The target was a DUF493 family protein from a Myxococcales bacterium.

Target sequence: MTSTPTPPHPRTAPSRDALLAVHDFPGEFIIKVFGPGPEQSDFNTRAAALAREVIRDEARITTRERVTPSGAKVCVTLEMHVLTVEEVEQVYARLYTLRDLLMIL

Starting nanobody, numbered sequentially along the chain: QVQLQESGGGLVQAGGSLRLSCAASGTIDSILMNGWYRQAPGKERELVAGITPQGFTFYADSVKSRFTISRDNAKNTVYLQMNSLKPEDTAVYYCAALDFELMEFGYWGQGTQVTVSS

Folding the sequences together gives this model.
């Protein structure tokens, strides 16, 4: 019988200090959002809509989807040109309201 | 299918440094995140460090400030720089990758031994 520790993936949004240490603003920022696949849910649509509530300029955000081979899960990739660290904070805050969220990277 | 290959382990005196490497091959697009774990004899495997696609890092308290995880995306290689090594860092070190389908670490390397002598 084996056990493994809890995966080291983030459970909360990055702090402002972490964002500023790793990224320049304005600049390119990518968020990957994971949830139930499109045959079981509208998670993909809701995740993209939440990000677009913050990044309202369509030229500054592209969304892409990847579905697991089983179809059970989706990764929504948010490719954003962000003007400020506050925009990123606001996107994370909106995404963490998703009730069926599996993970954000 | 993803294959992970560790290298860089060995014997070092306390206070010394080592750099571990982990090269990834195969269907690397399925890798969501990378991490390093270690297992000392008679103990459970424990988290050491992790790195996200954006470059955010996190560490176990026991290694914070002494160890640094980094990634070279062009080479699909993850590194663990280990400084100020202590005898309690002695363990087999495993590279791990978070799998998209499982949403947990499902890919592991073979392990590389690190031995720190006093």
């Amino acid at each position: 019988m084996t056990s493994t520790p809890t995966p080291p993936h983030p459970r909360t949004a990055p702090s402002r200090d972490a964002l500023l240490a790793v990224h320049d603003f304005p600049g390119e920022f990518i968020i990957k959002v994971f949830g139930p696949g499109p045959e079981q849910s509208d998670f993909n649509t809701r995740a993209a809509a939440l990000a677009r509530e913050v990044i309202r300029d369509e030229a500054r955000i592209t969304t892409r989807e990847r579905v697991t081979p089983s179809g059970a899960k989706v990764c929504v990739t948010l490719e954003m040109h962000v003007l400020t660290v506050e925009e990123v904070e606001q996107v994370y805050a909106r995404l963490y309201t998703l009730r069926d969220l599996l993970m954000i990277l | 299918q993803v294959q992970l290959q560790e290298s860089g382990g060995g014997l070092v005196q306390a206070g010394g440094s080592l750099r571990l490497s982990c090269a990834a091959s195969g269907t690397i697009d399925s890798i969501l995140m990378n991490g390093w774990y270690r297992q000392a004899p008679g103990k459970e495997r424990e988290l050491v460090a992790g790195i996200t696609p954006q470059g955010f890092t996190f560490y176990a308290d026991s290694v914070k400030s002494r160890f640094t995880i980094s990634r070279d995306n062009a080479k699909n290689t993850v590194y663990l720089q280990m400084n100020s090594l202590k005898p309690e860092d002695t363990a087999v070190y495993y590279c791990a990758a978070l799998d998209f389908e499982l949403m947990e670490f499902g890919y592991w390397g073979q392990g590389t031994q690190v031995t720190v002598s006093s």

All structures and binding outcomes here are computed predictions, with no measurements behind them.

The first trial was S30G/F100W. In the binder's CDR1, S30 grazed target R66, while F100 in CDR3 lay against target F34, R66, V67, T68, V74 and C75. The variant was predicted to associate about as readily as the starting design, which remained the incumbent. G30 still grazed R66, and W100 kept those partners except V74, suggesting that this patch accommodates either aromatic ring.

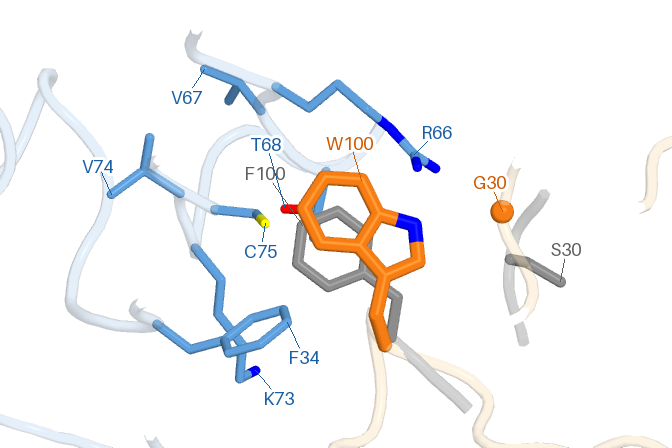
S30G/F100W near target F34, R66 and V67, with old side chains gray, new ones orange and target residues blue. These views use one predicted model apiece and draw its polar contacts as dashes; the text counts only contacts that most of the models share.

F56I changed a CDR2 residue that touched target P14, A18, L19, V22, H23 and F29. The binder was predicted to stick much as before, and the incumbent stayed. I56 reached only P14, so the ring's broad coverage apparently contributed less than its contacts implied.

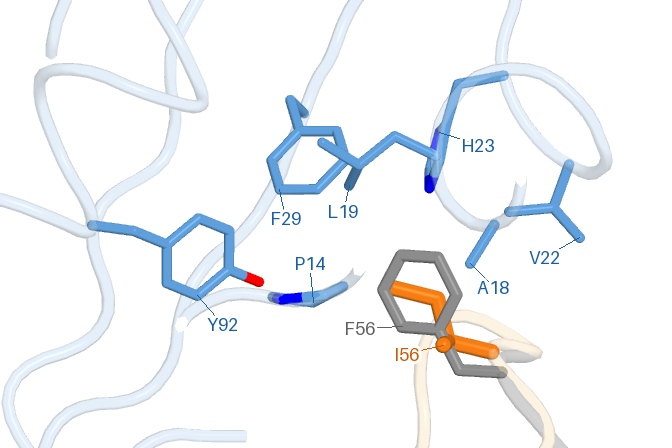
F56I with target P14, A18, L19, V22, H23 and F29.

F58Y added a hydroxyl to a CDR2 residue with no stable target contact. The prediction was a gain in affinity, and the variant became the incumbent. Y58 rested against target P10, plausibly helping to hold the target's proline-rich N-terminal stretch.

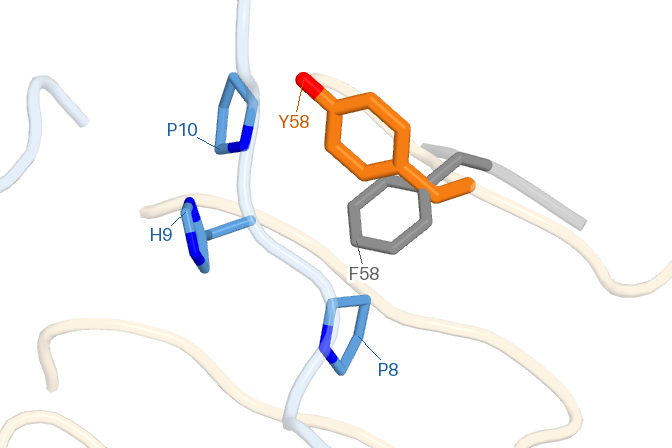
F58Y with target P8, H9 and P10.

P53F replaced a CDR2 proline that touched target L105. The modelled complex was greatly stabilized, and the edit was carried forward. F53 kept L105 and also reached target I30 and K32. The larger ring probably covered nonpolar surface that proline had left open, including the lysine's hydrocarbon stem.

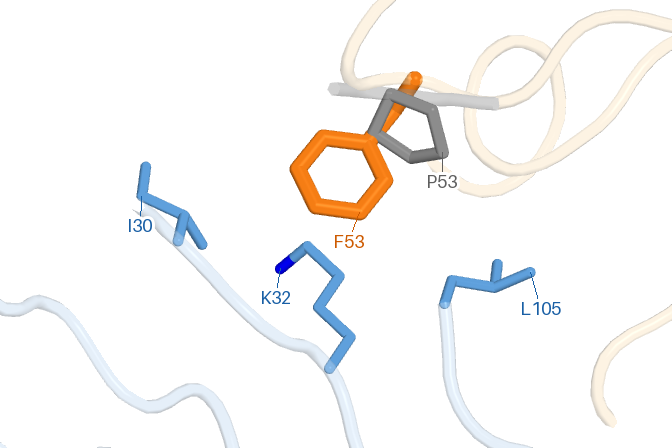
P53F with target I30, K32 and L105.

D29S altered a CDR1 aspartate that formed a salt bridge with target R66. The edit was predicted to reduce affinity and was dropped. S29 made no lasting contact, and binder F100 lost target V74. Removing the charge that paired with the arginine was the likely cost.

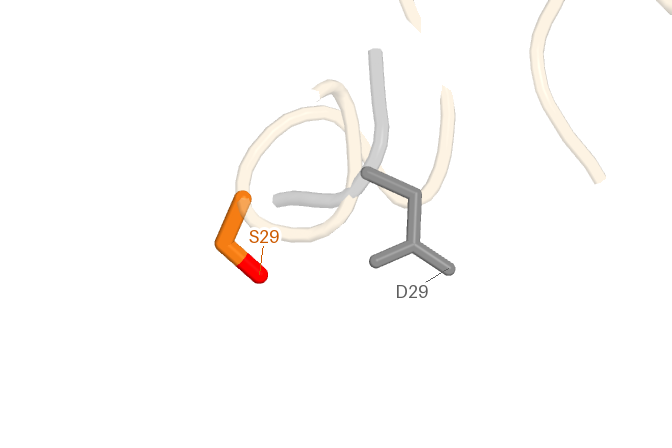
D29S, with the old binder overlaid on the new pose.

L32I changed a CDR1 leucine lying against target K32 and F34. Predicted affinity was lower than the incumbent's, so leucine stayed. I32 kept both partners and added target L105, which left the loss unexplained by contacts. Branching closer to the backbone may have suited the loop less well.

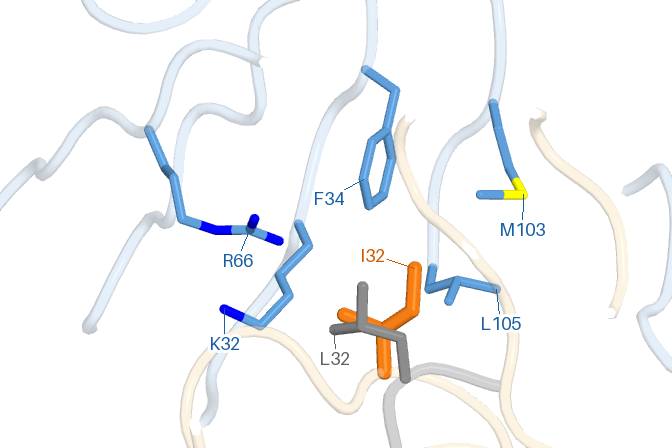
L32I with target K32, F34 and L105.

M33W enlarged a CDR1 residue that touched target M103 and L105. The variant was predicted to associate far less readily and was discarded. W33 met target H9 and P10 instead, and the pose shifted. Binder Y37 gained target P7 and P8, but binder E101 lost target T68 and its hydrogen bonds to S70 and K73. The rigid indole probably could not fit where methionine had.

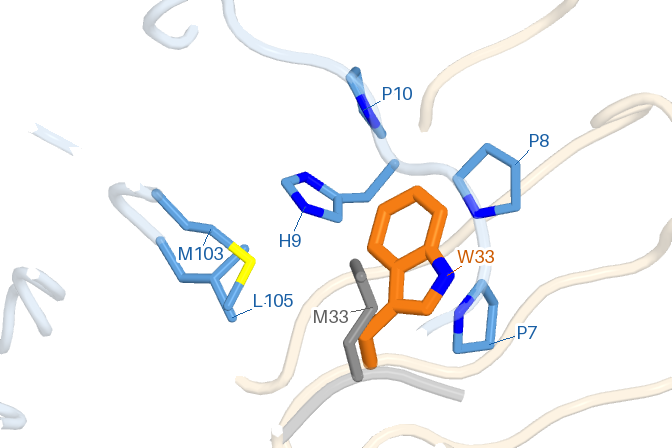
M33W with target H9, P10, M103 and L105.

I28D put a charge at a CDR1 position with no persistent target contact. The binder was expected to hold on about as tightly as before, and the incumbent stood. D28 also found no partner, which probably explained the indifference.

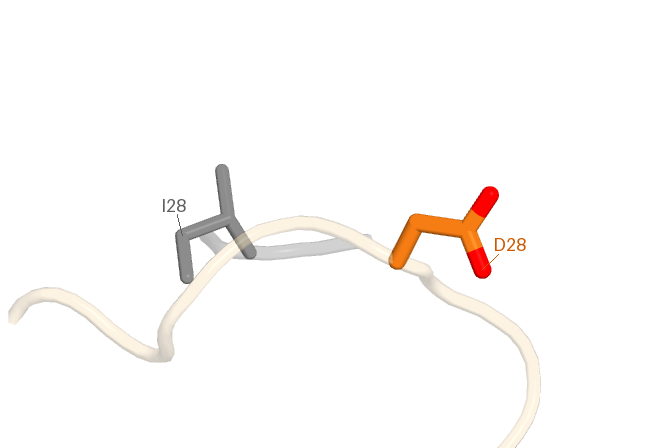
I28D, with the old binder overlaid on the new pose.

S30D/M103L paired edits in CDR1 and CDR3. Binder S30 had no steady partner, while binder M103 touched target F34, K73, L102 and M103. The prediction pointed to a gain in affinity, and both edits entered the incumbent. D30 formed salt bridges with target K32 and R66, and L103 kept methionine's partners. Binder F100 traded target V74 for V67, and binder E101 left target T68 for closer engagement with S70. Charge pairing was a plausible cause, but neither edit was tested alone.

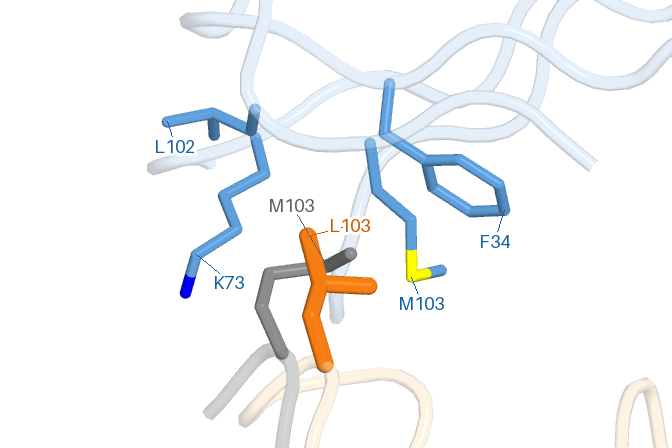
M103L with target F34, K73, L102 and M103.

L103F replaced the new leucine, which lay against target F34, K73, L102 and M103. The modelled complex was strongly destabilized, and leucine was retained. F103 had the same partners, but binder F100 lost target V67 and binder E101 lost part of its hold on target S70. Although binder L98 gained target M103, the ring seemed to crowd the site and disturb the rest of CDR3.

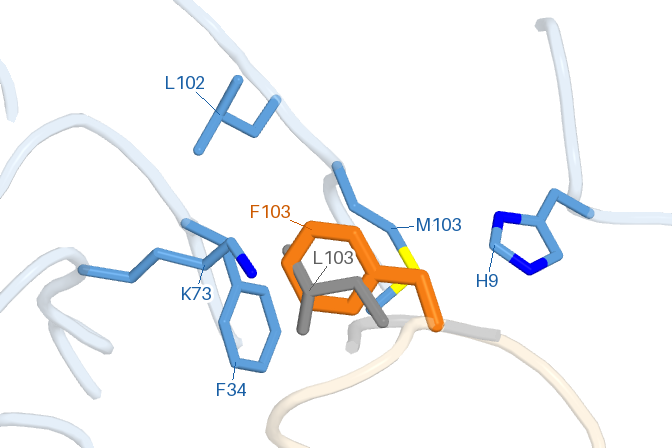
L103F with target F34, K73, L102 and M103.

In M33I/F56Y, the original methionine touched target H9, P10 and L105, and the phenylalanine touched target P14, A18, L19, V22, H23 and F29. The pair was predicted to reduce affinity and was not kept. I33 retained only L105. Y56 hydrogen-bonded to H23 but lost L19 and F29, and binder Y58 lost a hydrogen bond to the backbone of target P8. Isoleucine's shorter reach may have mattered, though the two effects could not be separated.

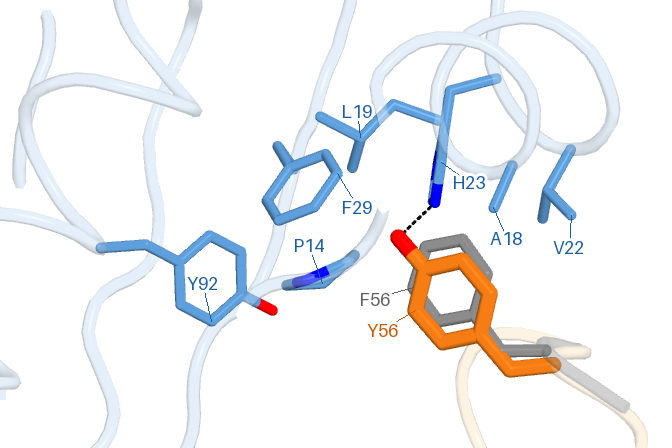
F56Y with target P14, A18, L19, V22, H23 and F29.

F105K replaced a CDR3 ring resting on target P8. Computed affinity was much lower, and the incumbent stayed. K105 touched target T4 instead, binder Y37 moved from target P5 to P7 and P8, and binder E101 lost its hydrogen bonds to target S70. Aromatic rings stack well on proline, and lysine probably could not supply that support.

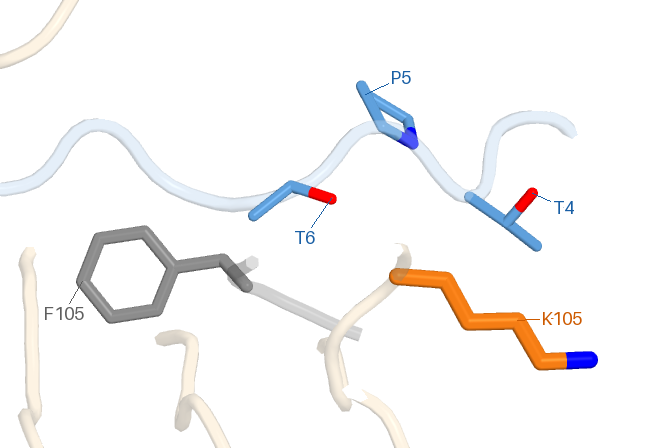
F105K near target T4, P5 and T6, with the old binder overlaid on the new pose.

D30S/F53R changed the aspartate paired with target K32 and R66 and the ring against target I30, K32 and L105. The variant was predicted to associate far less readily and was set aside. Neither new residue held a contact, and binder Y58 lost its hydrogen bond to target P8. Lost salt bridges, lost packing and a positive charge near target K32 could all have contributed.

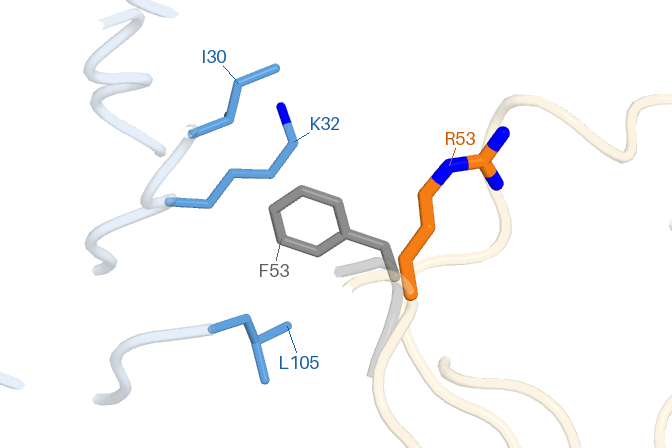
F53R with target I30, K32 and L105.

T57P changed a CDR2 residue with no regular target partner. Predicted binding was about as tight as before, so the edit was not adopted. P57 likewise stayed clear of the target. Small changes elsewhere, including binder R45 gaining target T4 and binder Y37 losing target P5, apparently mattered little overall.

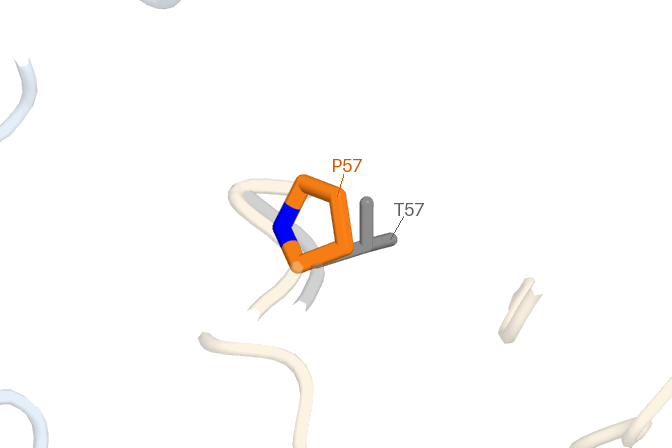
Close-up of T57P.

E101H replaced a CDR3 glutamate that hydrogen-bonded to the side chain and backbone of target S70 and, through its own backbone, to target K73. The prediction was a loss in affinity, and glutamate stayed. H101 touched only target P69, suggesting that histidine could not reproduce the carboxylate's hold on this loop.

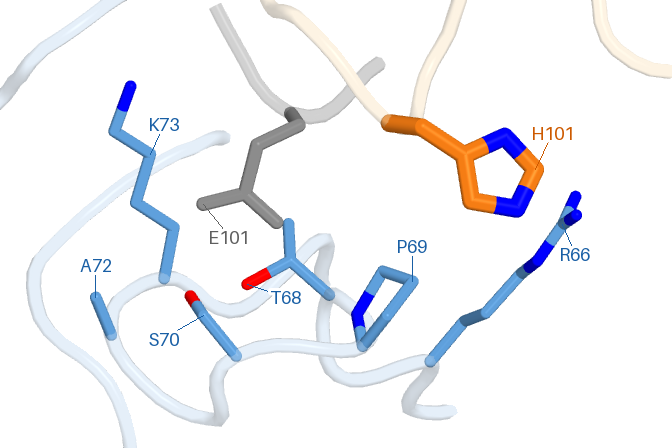
E101H with target P69, S70 and K73.

D29S was tried again, on an incumbent whose D29 had no steady target contact. The modelled complex was essentially unaffected, and the incumbent stood. S29 brushed target R66, and binder Y58 lost its hydrogen bond to target P8. With binder D30 now pairing with R66, the charge at 29 had probably become dispensable.

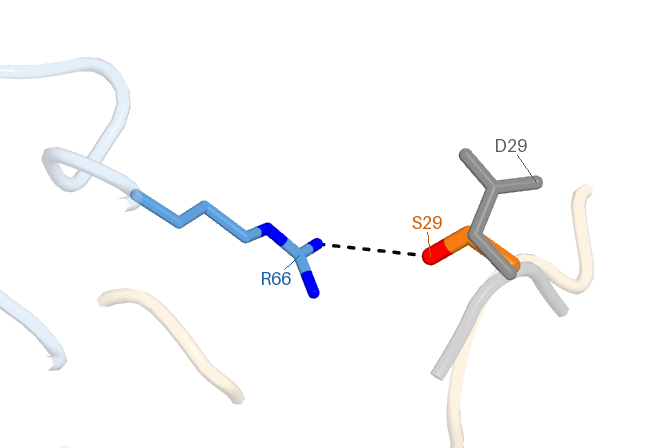
D29S with target R66.

The best design carried S30D, P53F, F58Y and M103L, and was predicted to bind far better than the start, with a confidently modelled interface.

Final sequence: QVQLQESGGGLVQAGGSLRLSCAASGTIDDILMNGWYRQAPGKERELVAGITFQGFTYYADSVKSRFTISRDNAKNTVYLQMNSLKPEDTAVYYCAALDFELLEFGYWGQGTQVTVSS

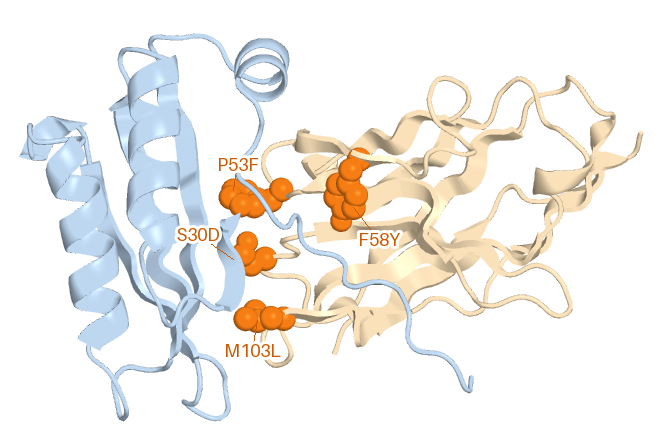
The final complex, target pale blue and binder pale orange, with side chains changed by S30D, P53F, F58Y and M103L as orange spheres.

The predictions favored nonpolar packing on the target's strands, supported by acidic residues. At binder position 53, phenylalanine covered target I30, K32 and L105. Around target F34, the binder did well with leucines at 32 and 103 and an aromatic at 100. An aspartate near target R66 appeared valuable, and at binder position 30 it also reached target K32. Binder E101 held the loop at target S70, while binder M33, Y58 and F105 met the target's proline-rich stretch. Binder positions 28 and 57 tolerated the edits tried, as did 56 with isoleucine.

The predictions argued against tryptophan at binder position 33, phenylalanine at 103, lysine at 105, isoleucine at 32, histidine at 101, and leaving target R66 without an acidic partner.